Side-chain replacements in a minibinder against a winged helix-turn-helix regulator

A helical methionine, flanked by arginines, aspartates and a loop proline, marked the site on the target, a winged helix-turn-helix transcriptional regulator from Nitratireductor sp. A 69-residue minibinder faced it with two helices. All structures and binding effects here were computed, and it would take experiments to confirm them.

Target sequence: MRVKPDTVAKNADSDIDGDENRDADHSLRGFLGYNIKRANLVVQAEIRATLEKSGFRTASFSALVLICDTPDMTQTQLAGALSIERSGVVLIVDDLENRDLITRNKVEGDRRTYALRATLAGMRMRDKVFAQVQAAENRLRQGLSDEEIRIAARVMNHIEMMGNKAAGGEG

Starting binder sequence: SDRIEYEIEFHAKQFKVNIEYYEYYLKKFYEALEKGDKKNAEKYLKEAIDQFEYIIEKYKKFLEKIRKQ

Backbone model:
């Protein structure tokens, strides 16, 4: 069962942060999965804050990346790739186009479908934000050796692979 | 190492996509020339050149990354 220490600690000890909150969830810290969750919460918050500085939410930045990597992607394909409703994709595409990061072009023989292409400005914006996200992650990993990072990546990949095997059965 | 192989494969895929963007603008340039549309021909040629320069920039960064490995 997943338990957020913030919920428990915030109700009782929310005015004091740092090491005291970690002591409150000591018995949960014995589980690798709990530690993974806690680390991921911090990483995702940092990524979200970084994206917001450039005017992106996760979905809108993901859209830009997908369009950069898949020229002539349609809005329907984009909605599917992002797992969001068409109305949300329309708003995202409008925003990216208004910012001159993408263009839409009519598909020959189909008056309802637009193919999406990144502009050069869109490609450069993706590159800039990628660098900013990498810098934020590097800050969070400061003080860890290259060896520790390689081992952590291998451990996370192993857990993911084992979980995918279990969910897929005979894959 | 596995990291170097990943970087090479990732860059190769990105290069292919960037070449596709370049080829698209070059195709539009030739189409505009065939129609006698000088204004759009100039526009598309400039965009093709900009895409090519971007490709060179990315390739130079990739070379520097390999040298540090």
């Amino acid at each position: 069962m997943r338990v957020k220490p913030d919920t428990v600690a915030k109700n009782a000890d929310s005015d004091i942060d740092g090491d005291e909150n970690r002591d409150a969830d000591h018995s949960l810290r014995g589980f690798l999965g709990y530690n993974i969750k806690r680390a991921n919460l911090v990483v995702q918050a940092e990524i979200r804050a970084t994206l917001e500085k450039s005017g992106f939410r996760t979905a809108s930045f993901s859209a830009l990346v997908l369009i950069c990597d898949t020229p002539d992607m349609t809005q329907t394909q984009l909605a599917g790739a992002l797992s969001i409703e068409r109305s949300g994709v329309v708003l995202i595409v409008d925003d990216l186009e208004n910012r001159d990061l993408i263009t839409r072009n009519k598909v020959e023989g189909d008056r309802r479908t637009y193919a999406l292409r990144a502009t050069l400005a869109g490609m450069r914006m993706r590159d800039k934000v990628f660098a900013q996200v990498q810098a934020a992650e590097n800050r969070l990993r400061q003080g860890l050796s290259d060896e520790e990072i390689r081992i952590a990546a291998r451990v996370m990949n192993h857990i993911e692979m084992m979980g995918n095997k279990a969910a897929g059965g005979e894959g | 190492s596995d990291r170097i192989e990943y970087e090479i494969e990732f860059h190769a895929k990105q290069f292919k996509v960037n070449i596709e963007y370049y080829e698209y603008y070059l195709k539009k340039f030739y189409e505009a020339l065939e129609k006698g549309d000088k204004k759009n021909a100039e526009k598309y040629l400039k965009e093709a050149i900009d895409q090519f320069e971007y490709i060179i920039e990315k390739y130079k960064k990739f070379l520097e990354k390999i040298r540090k490995q």

Variant 1. With p.Tyr54Leu + p.Glu57Asp + p.Lys58Arg, predicted binding was much weaker than for the starting design. On the binder's second helix, Tyr54 had lain against target Leu120, Met123 and Arg124 and hydrogen-bonded to Arg126 and Asp127. Binder Glu57 and Lys58 had formed salt bridges with target Arg124 and Asp127, respectively. The variant could not be placed reliably. Losing the tyrosine and shortening the acid may both have mattered, but no replacement was isolated.

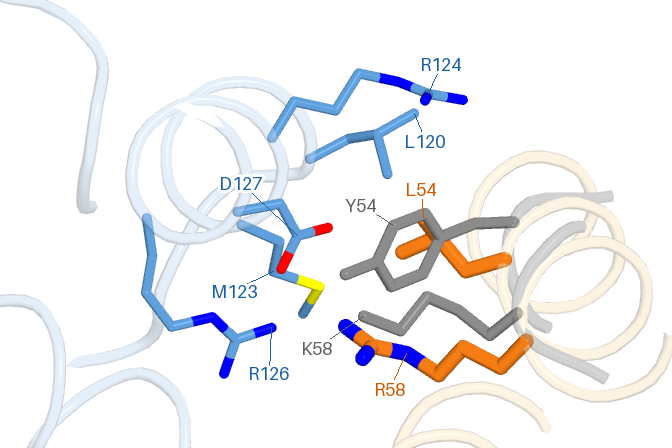
p.Tyr54Leu + p.Lys58Arg laid onto the earlier pose, with old side chains gray, new ones orange and target Leu120, Met123, Arg124, Arg126 and Asp127 blue. The close-ups each come from a single predicted structure, whose polar contacts are dashed; the text counts only contacts that most of the models share.

Variant 2. The pair p.Glu20His + p.Phe62Ala weakened predicted binding. On the first helix, histidine kept the contact with target Pro71 and removed a negative charge near Asp72, but binder Tyr21 lost its hydrogen bond to the target's Cys68 backbone. Binder Phe62 had no consistent target contact, so any cost of trimming it may have arisen within the binder.

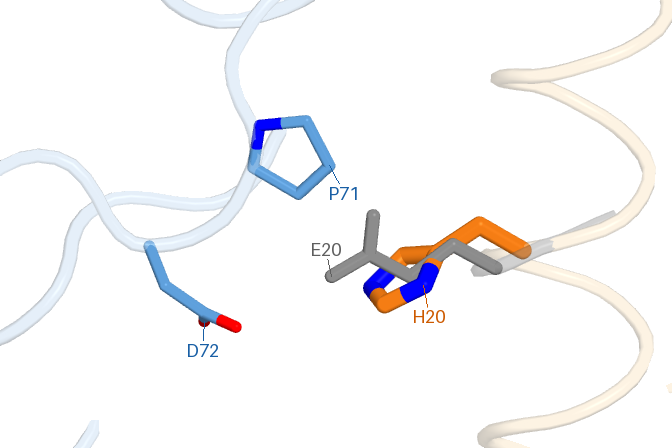
p.Glu20His beside target Pro71 and Asp72.

Variant 3. Combining p.Phe10Tyr + p.Val17Ile + p.Tyr30Arg gave stronger predicted binding, and this became the running best. Along the binder's first helix, Tyr10 grazed target Phe130, Ile17 rested on target Asp69 but no longer on Pro71, and position 30 stayed out of the interface. These small shifts did not explain the gain.

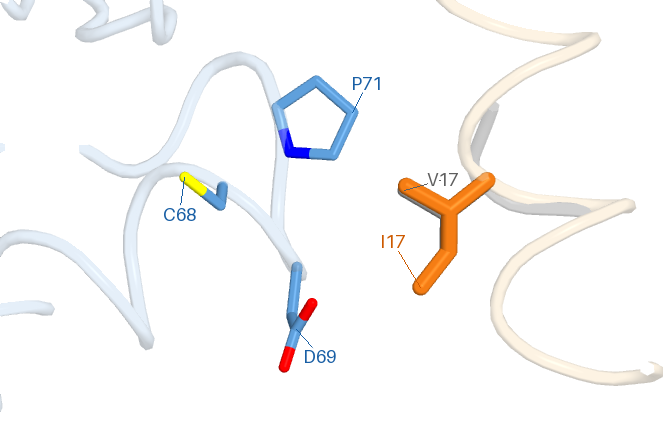
p.Val17Ile near target Cys68, Asp69 and Pro71.

Variant 4. After p.Tyr21Met + p.Tyr24Gln, predicted binding was weaker. Binder Tyr21 had hydrogen-bonded to the backbone of target Ile67, Cys68 and Ala118 while nestling among Cys68, Pro71, Arg117, Ala118 and Met123. Methionine retained only the Met123 contact, and binder Gln24 merely brushed target Arg117, where tyrosine had packed. Contacts gained elsewhere apparently could not compensate for losing two aromatic side chains.

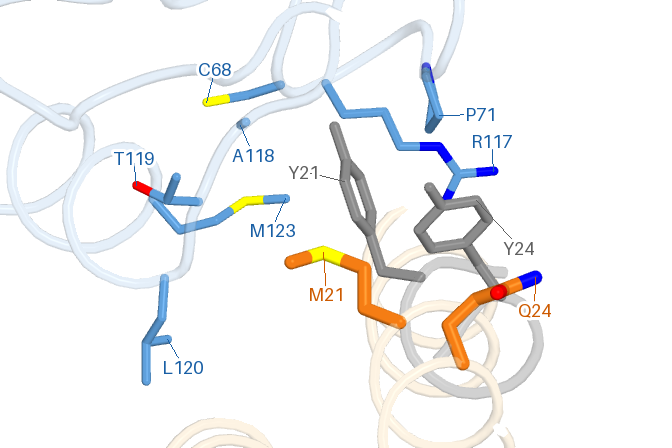
p.Tyr21Met + p.Tyr24Gln among target residues including Cys68, Pro71, Arg117 and Met123.

Variant 5. The replacements p.Ile17Tyr + p.Lys58Arg made predicted binding much weaker. Binder Ile17 had rested on target Asp69, and binder Lys58 had paired with target Asp127 close to Arg126. No dependable binding geometry emerged. The ring may have been too bulky, or the larger arginine may have sat badly beside the target's own.

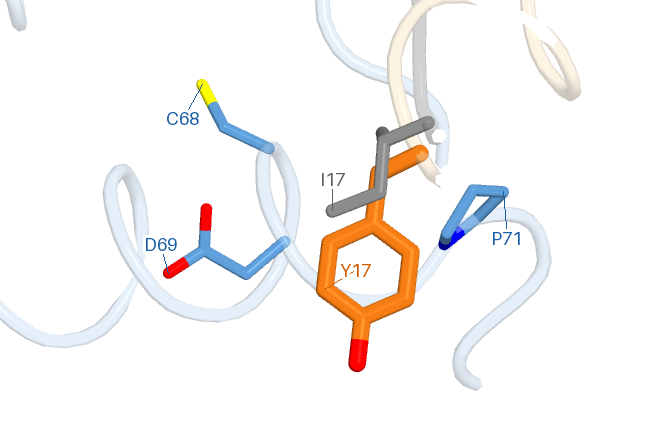
p.Ile17Tyr with target Cys68, Asp69 and Pro71.

Variant 6. For p.Ile17His + p.Lys58Arg, predicted binding was also much weaker. The pose was again uncertain, leaving the fate of the contacts with target Asp69 and Asp127 unknown. All three variants containing p.Lys58Arg had behaved this way, which cast suspicion on it, although it was never tested alone.

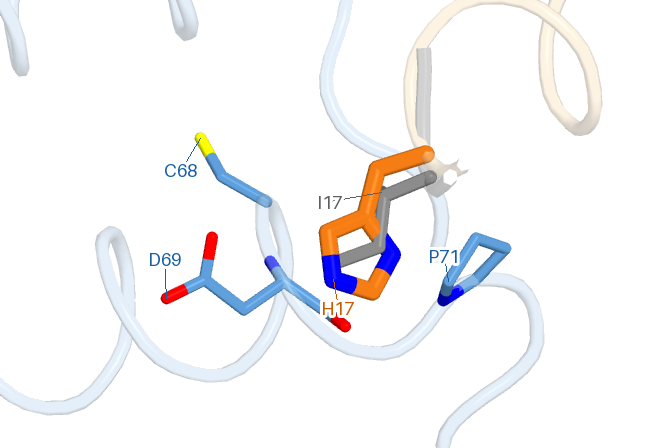
p.Ile17His with target Cys68, Asp69 and Pro71.

Variant 7. On its own, p.Tyr21Met led to weaker predicted binding. Methionine packed only against target Arg117, all three backbone hydrogen bonds disappeared, and binder Gln51 lost contact with target Met123. This part of the site seemed to suit tyrosine, whose broad ring can fill space while its hydroxyl reaches exposed backbone groups.

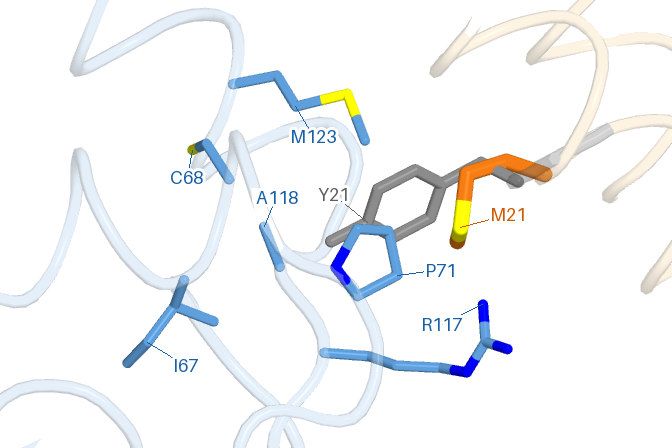
p.Tyr21Met among target Ile67, Cys68, Pro71, Arg117, Ala118 and Met123.

Variant 8. With p.Gln14Arg, predicted binding came out weaker. In the running best, Gln14 on the first helix hydrogen-bonded to both target Asp69 and Arg126. Arginine gained a salt bridge to the former but brought positive charge near the latter, and binder Tyr21 lost its packing against target Arg117. A neutral amide probably fitted better between opposite charges.

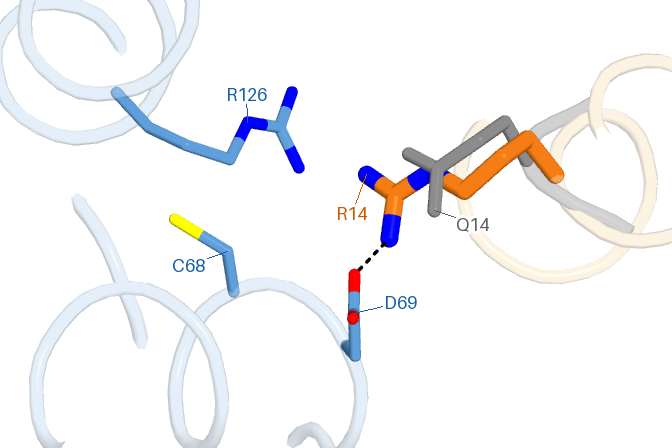
p.Gln14Arg near target Cys68, Asp69 and Arg126.

Variant 9. The replacement p.Gln51Met strengthened predicted binding and joined the running best. Both side chains reached from the second helix to target Met123, and no other contact changed. Methionine, similar in length to glutamine but nonpolar, probably made a better partner for that hydrophobic surface.

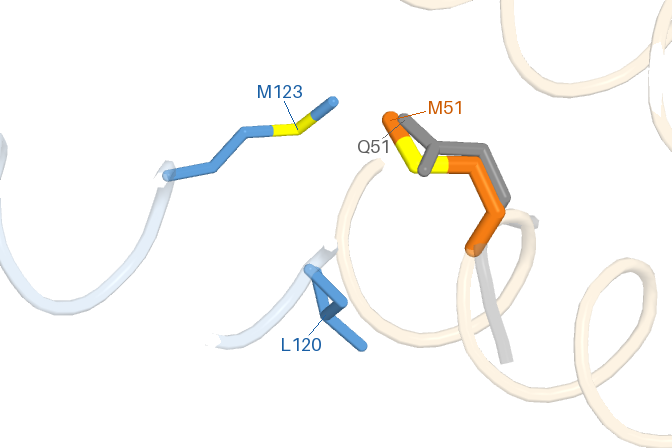
p.Gln51Met beside target Leu120 and Met123.

Variant 10. Taken alone, p.Tyr24Gln left predicted binding weaker. Glutamine still lay against target Arg117, so the difference may have been in the quality of the contact. An aromatic ring offers arginine a flat, electron-rich face that an amide cannot match.

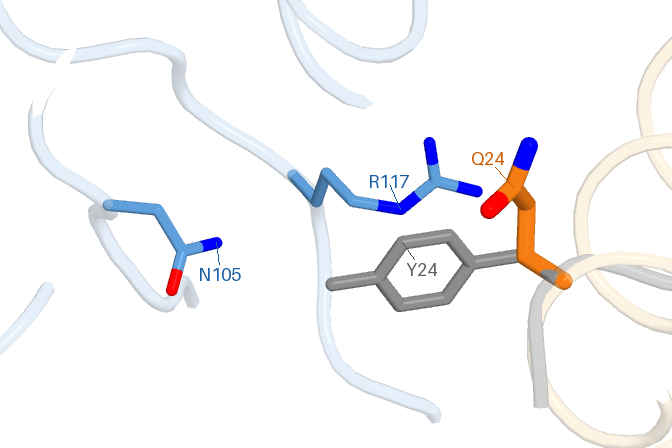
p.Tyr24Gln beside target Asn105 and Arg117.

Variant 11. Much weaker predicted binding followed from p.Asn18Leu + p.Tyr21Arg. Binder Leu18 packed against target Met123, which asparagine had only skimmed. However, binder Arg21 lost the backbone hydrogen bonds and pressed a like charge against target Arg117, while binder Ile17 and Tyr24 lost their packing. Position 21 seemed the likelier cause, given variant 7.

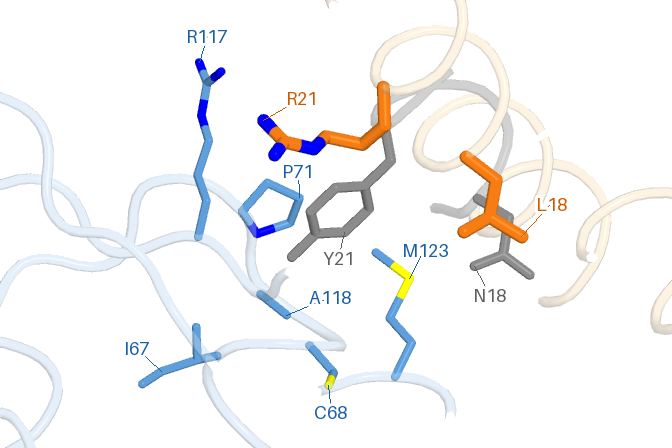
p.Asn18Leu + p.Tyr21Arg among target Ile67, Cys68, Pro71, Arg117, Ala118 and Met123.

Variant 12. Introducing p.Gln14Tyr + p.Asn18Trp made predicted binding far weaker. Binder Tyr14 packed against and hydrogen-bonded to target Asp69 but lacked glutamine's bond to Arg126. Tryptophan at binder position 18 traded a glancing contact with target Met123 for one with Arg126. Two large rings a helical turn apart may have crowded the interface.

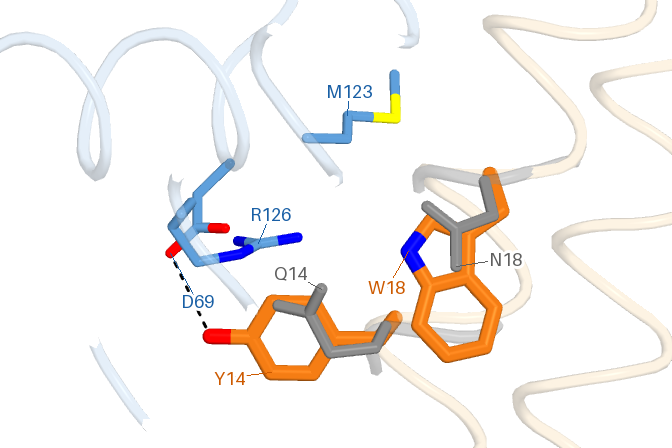
p.Gln14Tyr + p.Asn18Trp near target Asp69, Met123 and Arg126.

Variant 13. With p.Tyr10Leu + p.Glu20Arg + p.Glu57Leu, predicted binding was weaker. Binder Glu20 had by now formed a salt bridge with target Arg117; arginine lost it and scarcely reached Pro71. Binder Leu57 gave up the bridge to target Arg124, and Leu10 the faint contact with target Phe130. Binder Gln14 also lost its bond to target Asp69. The missing charge pairs offered a plausible explanation.

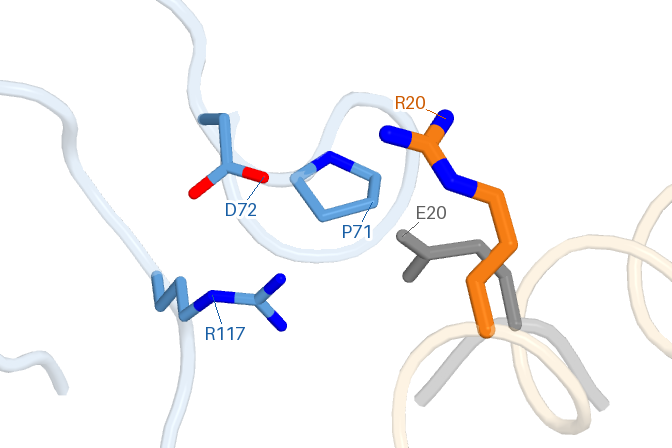
p.Glu20Arg near target Pro71, Asp72 and Arg117.

Variant 14. The single replacement p.Glu57Arg weakened predicted binding. The salt bridge with target Arg124 vanished, and arginine found no lasting partner. Like variant 13, this suggested that the position benefited from an acid.

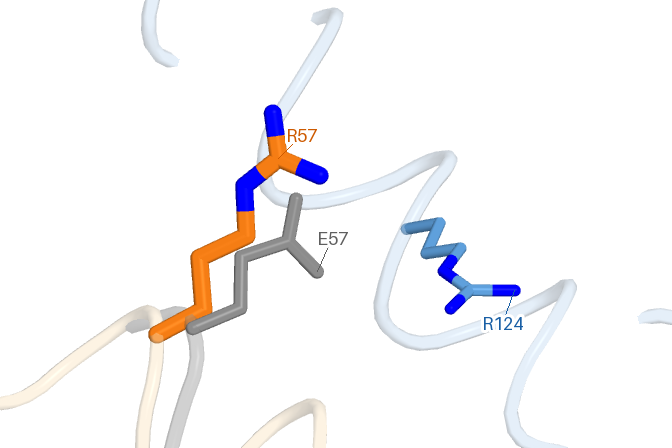
p.Glu57Arg with target Arg124.

Variant 15. For p.His11Phe + p.Ile49Lys, predicted binding was stronger, and both replacements entered the running best. Neither position engaged the target consistently before or after, although binder Ile17 gained contact with target Pro71. An indirect effect on the binder's helices was possible, but the contacts did not establish a cause.

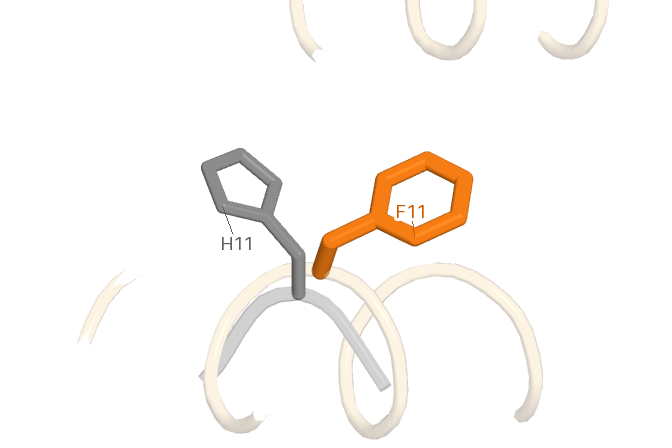
p.His11Phe, with no target residue close enough to be drawn.

Variant 16. The pair p.Gln14Leu + p.Tyr21His gave weaker predicted binding. Binder Leu14 could not hydrogen-bond to target Asp69 or Arg126. Binder His21 still packed against target Pro71, Arg117 and Met123 and bonded to Arg117, but lost tyrosine's three backbone bonds, perhaps through its shorter reach.

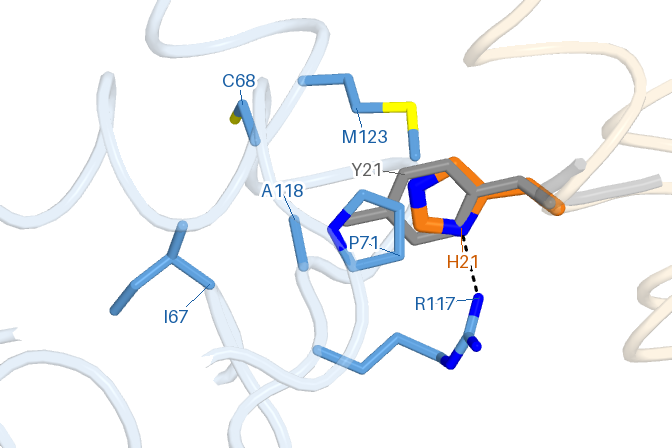
p.Tyr21His among target Ile67, Cys68, Pro71, Arg117, Ala118 and Met123.

The best design overall was variant 15, carrying p.Phe10Tyr + p.His11Phe + p.Val17Ile + p.Tyr30Arg + p.Ile49Lys + p.Gln51Met. Its interface was modelled with confidence, and its predicted binding was much stronger than that of the starting design.

Final binder sequence: SDRIEYEIEYFAKQFKINIEYYEYYLKKFREALEKGDKKNAEKYLKEAKDMFEYIIEKYKKFLEKIRKQ

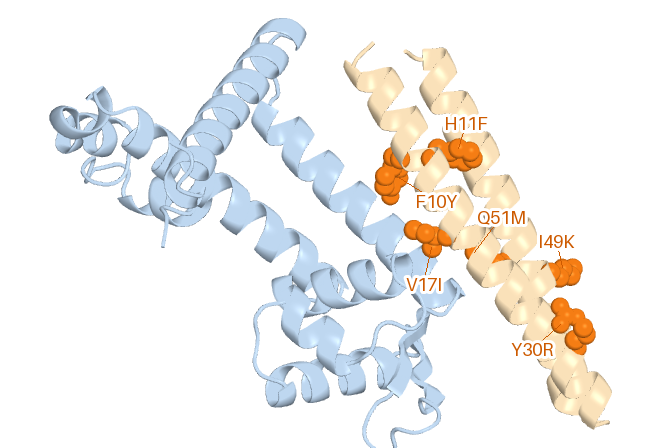
The final complex, with the target pale blue, the binder pale orange and side chains that differ from the start as orange spheres.

On the binder's first helix, the predictions favored Tyr21 for bonding to the target backbone, aromatic Tyr24 against target Arg117, and neutral Gln14 between target Asp69 and Arg126. The best model also placed aliphatic Ile17 against target Asp69 and Pro71, and acidic Glu20 by target Arg117. On the second helix, the predictions favored nonpolar Met51 against target Met123 and Glu57 opposite target Arg124. Binder Tyr54 and Lys58 completed the interface around target Asp127, though neither was tested separately. The predictions argued against arginine at binder positions 14 and 57 and, on evidence from combined replacements only, against arginine at 20, 21 and 58 or rings at 14, 17 and 18.